Fitting an antibody to a PIN domain

A surface that sets lysines beside aromatic and aliphatic side chains poses two chemical problems at once. Its charges need water or polar partners, while its oily groups are better off covered. The site considered here, on a bacterial PIN domain-containing protein, presented that mixture to an antibody Fv. All structures and binding changes below were computed by a model, and none was measured.

The target sequence: MSRYKVLVDSSVWIQYFKKGKLPILDRLIEENLICVNELILTELIPILKKQQHYVAIDSLNSLELIPLKIDWELIREYQFMNLKNGINKVGIPDLMILQQAIEEKMTLYTLDKHFELMNEIYNFELVGKS

The starting antibody: VH: QVQLVQSGAEVKKPGSSVKVSCKASGGTSDDYIVSWVRQAPGQGLEYLGWIDHYNGETKYNEKFKGRVTITADKSTSTAYMELSSLRSEDTAVYYCARDDYGDDDSLSYEEYWGQGTMVTVSS VL: DVVMTQSPLSLPVTLGQPASISCRSSQSLGKSPFKTLVYWFQQRPGQSPRRLIYKVPFRDSGVPDRFSGSGSGTDFTLKISRVEAEDVGVYYCMQSEVDSNTFGQGTKLEIK

Predicted structure:
Amino acid sequence: MSRYKVLVDSSVWIQYFKKGKLPILDRLIEENLICVNELILTELIPILKKQQHYVAIDSLNSLELIPLKIDWELIREYQFMNLKNGINKVGIPDLMILQQAIEEKMTLYTLDKHFELMNEIYNFELVGKS
Amino acid sequence: QVQLVQSGAEVKKPGSSVKVSCKASGGTSDDYIVSWVRQAPGQGLEYLGWIDHYNGETKYNEKFKGRVTITADKSTSTAYMELSSLRSEDTAVYYCARDDYGDDDSLSYEEYWGQGTMVTVSS
Amino acid sequence: DVVMTQSPLSLPVTLGQPASISCRSSQSLGKSPFKTLVYWFQQRPGQSPRRLIYKVPFRDSGVPDRFSGSGSGTDFTLKISRVEAEDVGVYYCMQSEVDSNTFGQGTKLEIK
Repeated sequence: MSRYKVLVDSSVWIQYFKKGKLPILDRLIEENLICVNELILTELIPILKKQQHYVAIDSLNSLELIPLKIDWELIREYQFMNLKNGINKVGIPDLMILQQAIEEKMTLYTLDKHFELMNEIYNFELVGKS
Repeated sequence: QVQLVQSGAEVKKPGSSVKVSCKASGGTSDDYIVSWVRQAPGQGLEYLGWIDHYNGETKYNEKFKGRVTITADKSTSTAYMELSSLRSEDTAVYYCARDDYGDDDSLSYEEYWGQGTMVTVSS
Repeated sequence: DVVMTQSPLSLPVTLGQPASISCRSSQSLGKSPFKTLVYWFQQRPGQSPRRLIYKVPFRDSGVPDRFSGSGSGTDFTLKISRVEAEDVGVYYCMQSEVDSNTFGQGTKLEIK
């Protein structure tokens, strides 16, 4: 049952937890179309624990978890290509997300502008773009 | 500690407009929402709308759509609410409220209220 | 828009006794397991409103633990475990899950 899945990164989740006004994410949750990875969980769960947001933690842990398999040489190559194309200050976590989105052919939902710039170079789908 | 100081009381004629200001002092957050709420004499609270300070996004109560405009001036830390085509039913105390969002490793936020601005609409 | 209906509208309470205020929404709130954007405010006589509960059930900083919020779906409750004289005022629920934020009509708490 290979279904269309959206990888929702921490920038979207943090906005959602803080402000709660993301109709696209509401729809994706309702339709069970979202997934997470260990990087995203590691970025979110400590914050949610500090806030005692245990229901949200349980709900995140119930989402489909996509294993990370990091090719570090490819990560270095992505950063080199970014630098050659004037895309600067992309963090290593974002490069890991980029690799997964490309290799798993997942649509990425993010508020980070670096992914808009990288979408001009690399073949992956962004929520709100085609 | 953020303090919100609103502009002074106003007396207006029907059909005119009013613009209430809400100036913040203190605070370090760039990520906050300013909301506008009114309370007619002896009545409950009624939401007008909000503005996200950082990106300028606004949302308005449909009851007031077309009559209310909410803006912000980042350089002066001041938000504004303008209500046009005033009617006697618009007589109320108008409050600003501000929700300051913390950084990304804190999901808590703090709320501040202005002192209120009385707007009286009479012929 | 979502209508928030409070009950009772007037609540006389004996000092030291518990109080409970109900708020019912016209449609289910908290559909997402990640958020419940329901809030409770207190307005003491002659003062600006003050938030007590944000994103049910969390208390704001500085709010005494005798105040608690609970609920899901369409039914939400603010409880005061032991009413004190300073608790006199009007209490409002509010939802912000739908685009238009809406308040309940208010519950006046008074000491009898």

Numbering is sequential along each chain. Antibody residues are labelled heavy or light, and all others belong to the target. Each variant was made from, and compared with, the best design so far.

Heavy L107D, in CDR-H3, was predicted to weaken binding. The leucine had rested against the target's Phe17, Lys18, Ile47 and Gln51. The model could not place the aspartate variant reliably, but a short, charged side chain was probably a poor match for that partly oily patch.

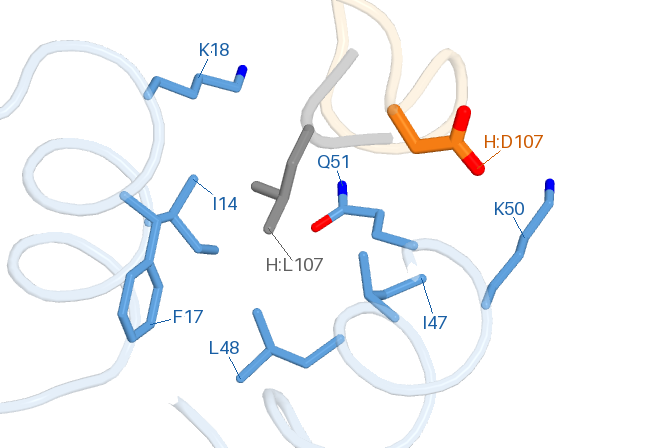
Heavy L107D near target Phe17, Lys18, Ile47 and Gln51, with the old side chain gray, the new one orange and target residues blue. Each close-up shows one of several predicted models, with close polar atoms joined by dashes; the text counts only contacts that most of the models share.

Heavy D99R, also in CDR-H3, was predicted to strengthen binding and was carried forward. Neither side chain kept a steady hold on the target. Elsewhere, heavy Asp52 lost its salt bridge to Lys19, and light Lys55 its hydrogen bond to the Lys18 backbone, so the contacts did not explain the gain.

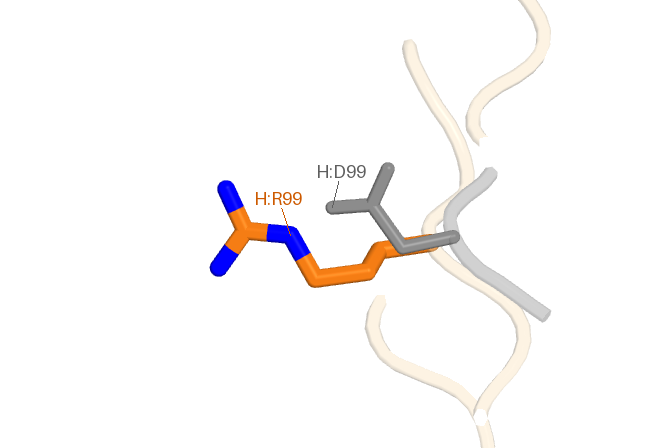
Heavy D99R, with no target residue close enough to be drawn.

Light P33Y, in CDR-L1, brought a predicted loss. Proline had sat against Ser59, and the structure with tyrosine was uncertain. Because proline restricts the backbone, replacing it may have loosened the loop, or the larger ring may not have fitted.

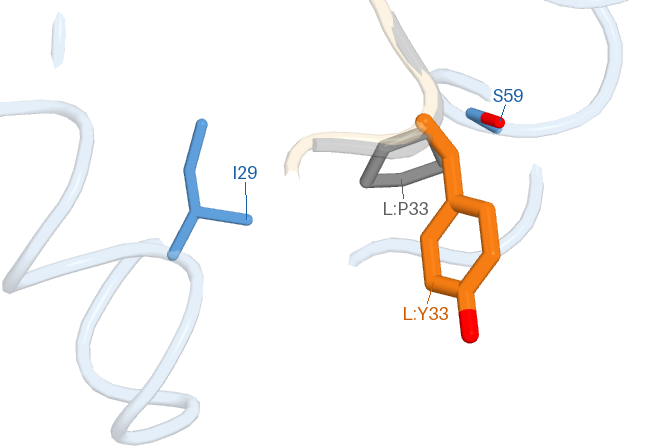
Light P33Y beside target Ile29 and Ser59.

With light F58R, in CDR-L2, predicted binding was reduced. Phenylalanine had leaned on the target's His53. No dependable arrangement emerged for arginine, though a flexible cation would plausibly partner that histidine less well than a flat, neutral ring.

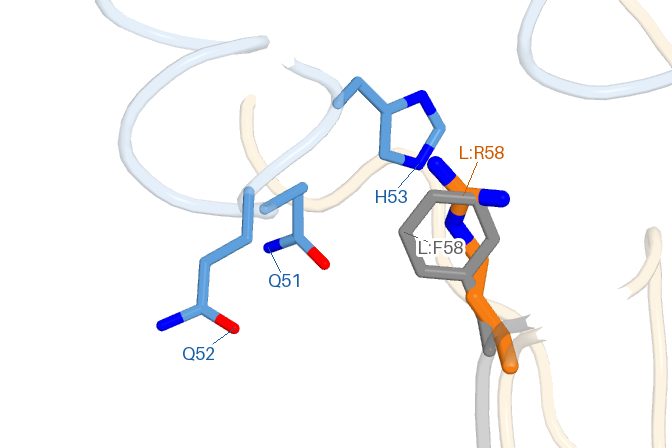
Light F58R with target Gln51, Gln52 and His53.

Heavy Y101E, in CDR-H3, was expected to reduce affinity sharply. Tyrosine had lain against Lys18 and Lys19, and the variant's geometry was unresolved. An acid might seem a natural partner for lysines, but their long hydrocarbon stems also offer a surface for a ring, and that packing may have mattered more.

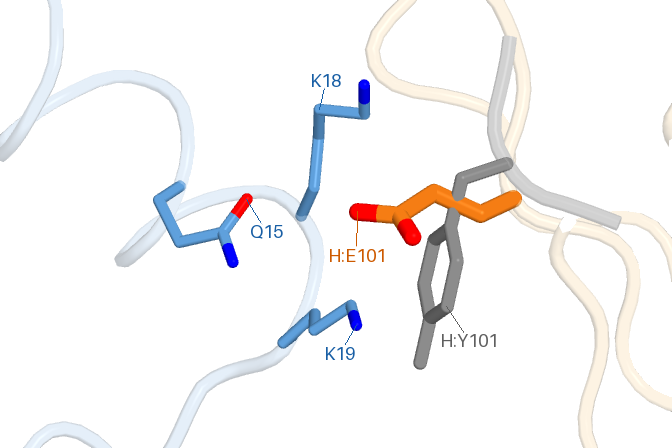
Heavy Y101E near target Gln15, Lys18 and Lys19.

Light S32Y, in CDR-L1, gave a large predicted loss. Serine had hydrogen bonded to Tyr16, and the model settled on no trustworthy structure after the change. Tyrosine carries its hydroxyl much farther from the backbone and was perhaps too bulky here.

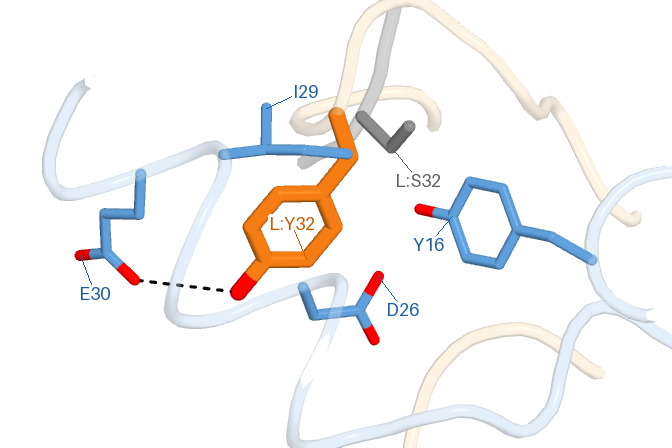
Light S32Y among target Tyr16, Asp26, Ile29 and Glu30.

Light K35I, in the same loop, was expected to enhance affinity and joined the best design so far. Lysine had touched Tyr16 and Gly20, hydrogen bonded to the Gly20 backbone and formed a salt bridge with Asp26. Isoleucine instead nestled against Tyr16 and Phe17. Light Pro33 shifted its packing from Ser59 to Ile29, light Leu37 moved from Gly20 to Lys21, and heavy Asp105 drew back from Ile47. Covering the aromatic pair was apparently worth more than the polar links.

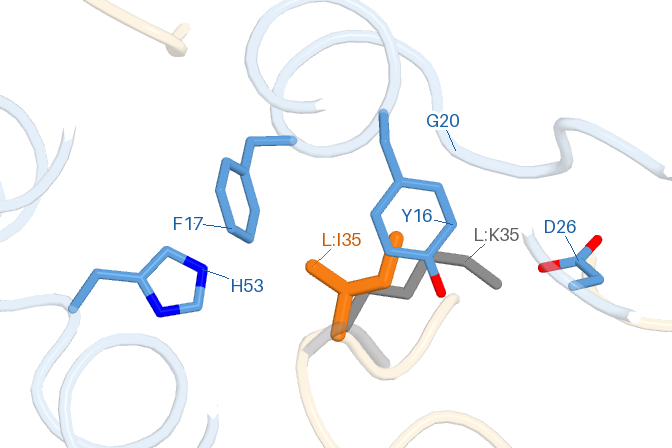
Light K35I with target Tyr16, Phe17, Gly20 and Asp26.

Next door, light F34L was predicted to weaken binding. Phenylalanine had reached Trp13, Tyr16, Phe17, Ile29, Ser59, Leu60 and Leu63. Leucine packed only against Tyr16, Phe17 and Ala56, with a backbone hydrogen bond to His53. New hydrogen bonds elsewhere, to Lys18 and Gln51, seemingly could not make up for an underfilled hydrophobic pocket.

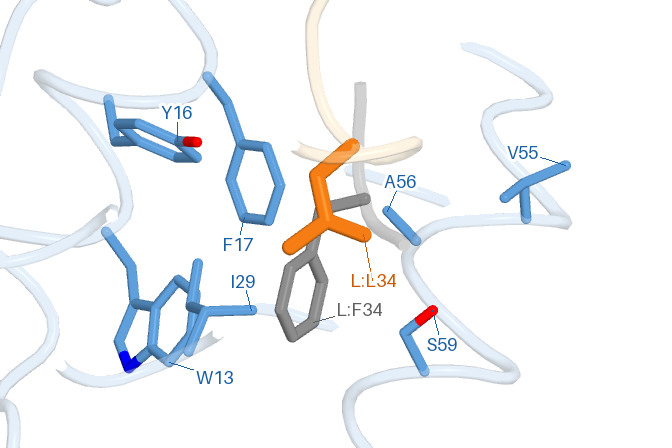
Light F34L among target Trp13, Tyr16, Phe17, Ile29 and Ala56.

Light L37E, farther along CDR-L1, reduced predicted binding. Leucine had rested on Lys21, whereas glutamate only grazed Lys19, Gly20 and Lys21 and formed no salt bridge. Light Lys55 also lost its hydrogen bond to the Phe17 backbone. The substitution appeared to give up packing without gaining a charge pair.

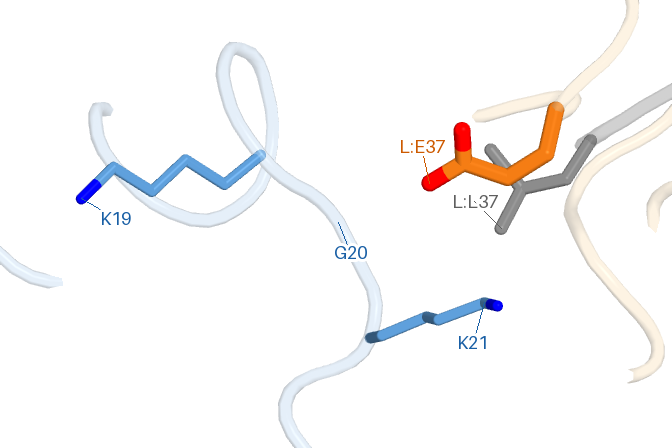
Light L37E beside target Lys19, Gly20 and Lys21.

Heavy D103R, in CDR-H3, left predicted binding essentially unchanged and was not kept. Both side chains merely brushed Lys18, which may explain why reversing the charge mattered so little. Neighboring heavy Asp104 traded its Ile14 contact and Lys18 salt bridge for a backbone hydrogen bond to that lysine.

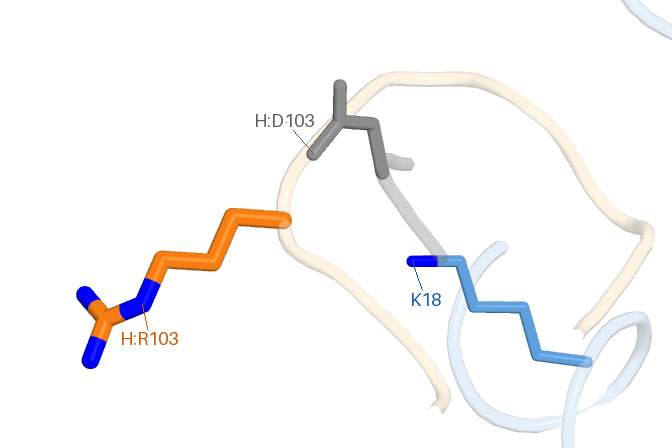
Heavy D103R near target Lys18.

Light S96R, in CDR-L3, was expected to reduce affinity. The serine had made a backbone hydrogen bond to Lys21, while arginine hardly reached that residue. Accommodating the long cation near a lysine may have pushed the partners apart.

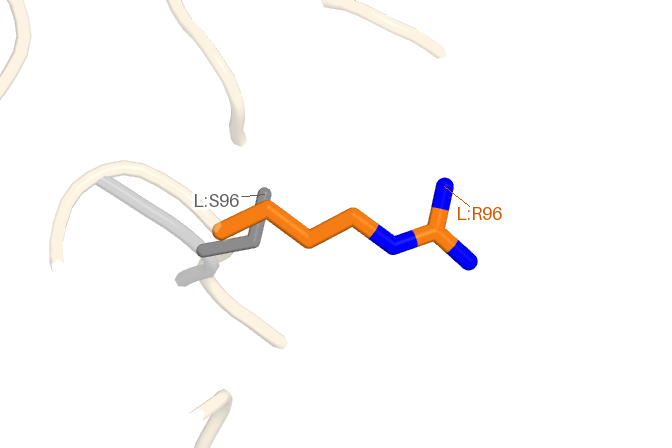
Light S96R, with no target residue near enough to appear.

Light S32N was predicted to weaken binding greatly. Asparagine preserved the hydrogen bond to Tyr16, but light Phe34 lost its packing against that tyrosine, while light Phe58 picked up Gln52. Together with the earlier tyrosine substitution, this suggested that the position needed a small side chain as well as a hydrogen bond.

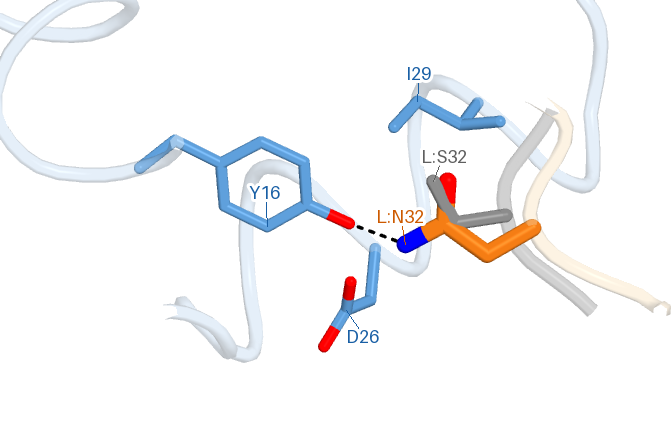
Light S32N with target Tyr16, Asp26 and Ile29.

Heavy Y109E, in CDR-H3, produced a predicted gain and was retained. Tyrosine and glutamate each only skimmed Lys18. Elsewhere, heavy Asp52 regained its salt bridge to Lys19, and light Phe34 exchanged Leu63 for Ala56 and added a backbone hydrogen bond to His53. Negative charge near the lysines may have helped, but any benefit seemed indirect.

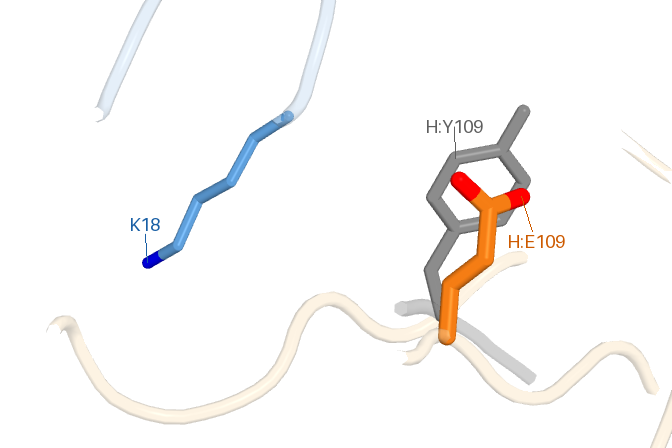
Heavy Y109E beside target Lys18.

With light I35W, predicted binding fell. Tryptophan kept isoleucine's contacts with Tyr16 and Phe17 and added packing and a hydrogen bond at Gly20, but light Phe34 lost its backbone bond to His53. Like the original lysine, tryptophan reached to Gly20, and the more compact isoleucine may have let the loop sit better.

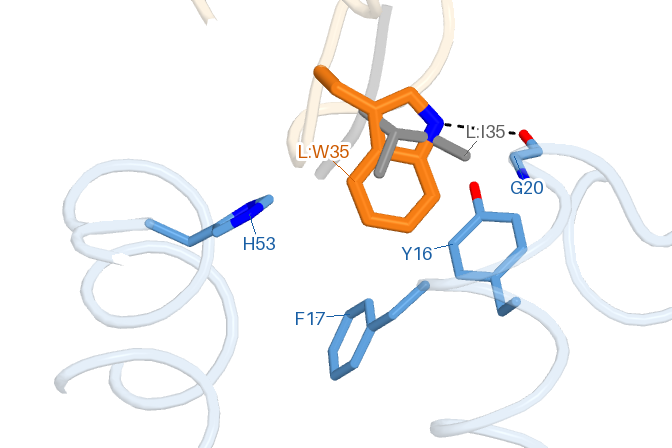
Light I35W among target Tyr16, Phe17, Gly20 and His53.

Light F34R resulted in a predicted loss. Arginine touched and hydrogen bonded to Tyr16 and paired with Asp26, but abandoned the rest of phenylalanine's pocket. Light Ser32, light Pro33 and light Ile35 lost contacts too, although the heavy chain gained some. As with leucine, the likely cost was leaving the pocket poorly filled.

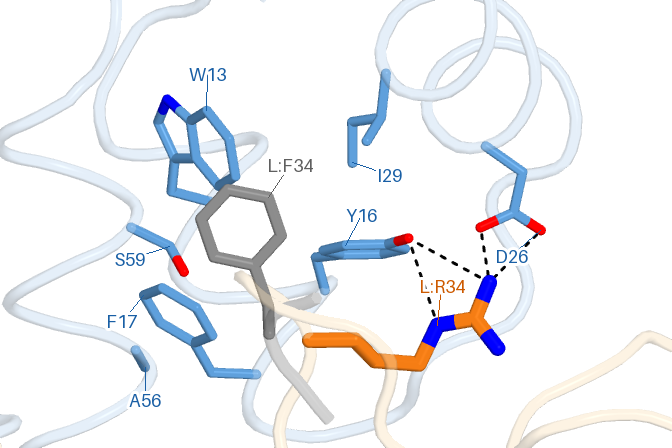
Light F34R with target Trp13, Tyr16, Phe17, Asp26 and Ile29.

Heavy D105M, in CDR-H3, made no appreciable difference to predicted binding and was set aside. Aspartate had lain at the fringe of Ile47 and Lys50, and methionine settled against Ile47. That extra contact was perhaps too peripheral to matter.

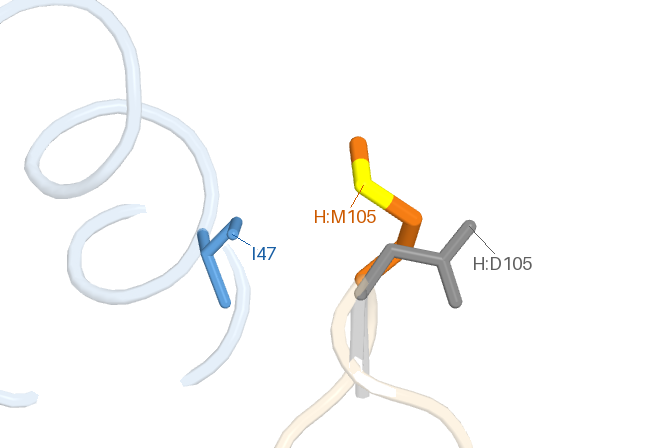
Heavy D105M near target Ile47.

After heavy S108D, in the same loop, expected affinity stayed about level, and the serine was kept. Either residue made only glancing contact with Gln51, consistent with a tolerant position, although heavy Asp104 lost its packing against Ile14.

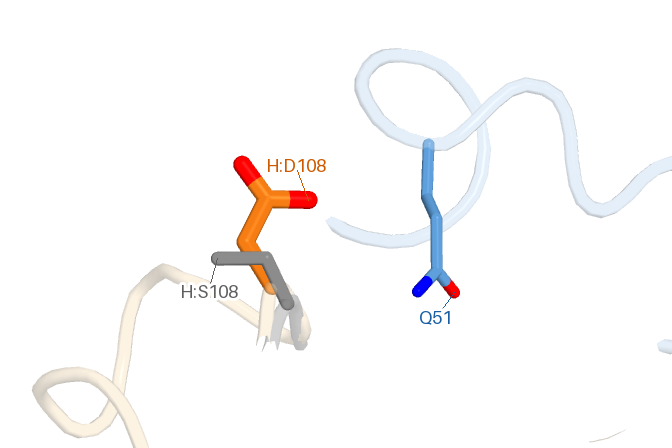
Heavy S108D beside target Gln51.

The best design overall carried heavy D99R + heavy Y109E + light K35I. Its interface was modelled with confidence, and its predicted binding was much stronger than that of the start.

Its sequence: VH: QVQLVQSGAEVKKPGSSVKVSCKASGGTSDDYIVSWVRQAPGQGLEYLGWIDHYNGETKYNEKFKGRVTITADKSTSTAYMELSSLRSEDTAVYYCARRDYGDDDSLSEEEYWGQGTMVTVSS VL: DVVMTQSPLSLPVTLGQPASISCRSSQSLGKSPFITLVYWFQQRPGQSPRRLIYKVPFRDSGVPDRFSGSGSGTDFTLKISRVEAEDVGVYYCMQSEVDSNTFGQGTKLEIK

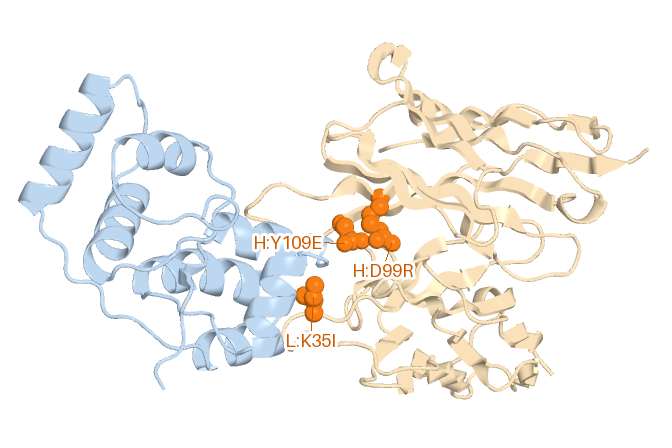
The whole final complex, with the target pale blue, the antibody pale orange and side chains that differ from the start as orange spheres.

The predictions favored a binder that covered the target's hydrophobic patch with CDR-L1. That meant an aromatic ring at light 34 in the pocket around Trp13, Tyr16, Phe17 and Ile29, a compact hydrophobe at light 35, a small hydrogen-bonding serine at light 32 and proline at light 33. Leucine at heavy 107 extended the cover to Ile47, and phenylalanine at light 58 met His53.

Around the target's lysines, they favored both packing and charge: an aromatic side chain at heavy 101, leucine at light 37 and a small residue at light 96, with heavy Asp31, heavy Asp52 and heavy Asp104 supplying salt bridges. Arginine at heavy 99 and glutamate at heavy 109 were preferred despite little or no direct contact. The changes to avoid, by these predictions, were putting charges in place of well-packed hydrophobic side chains, even beside a lysine, shrinking light Phe34, and adding bulky residues around it.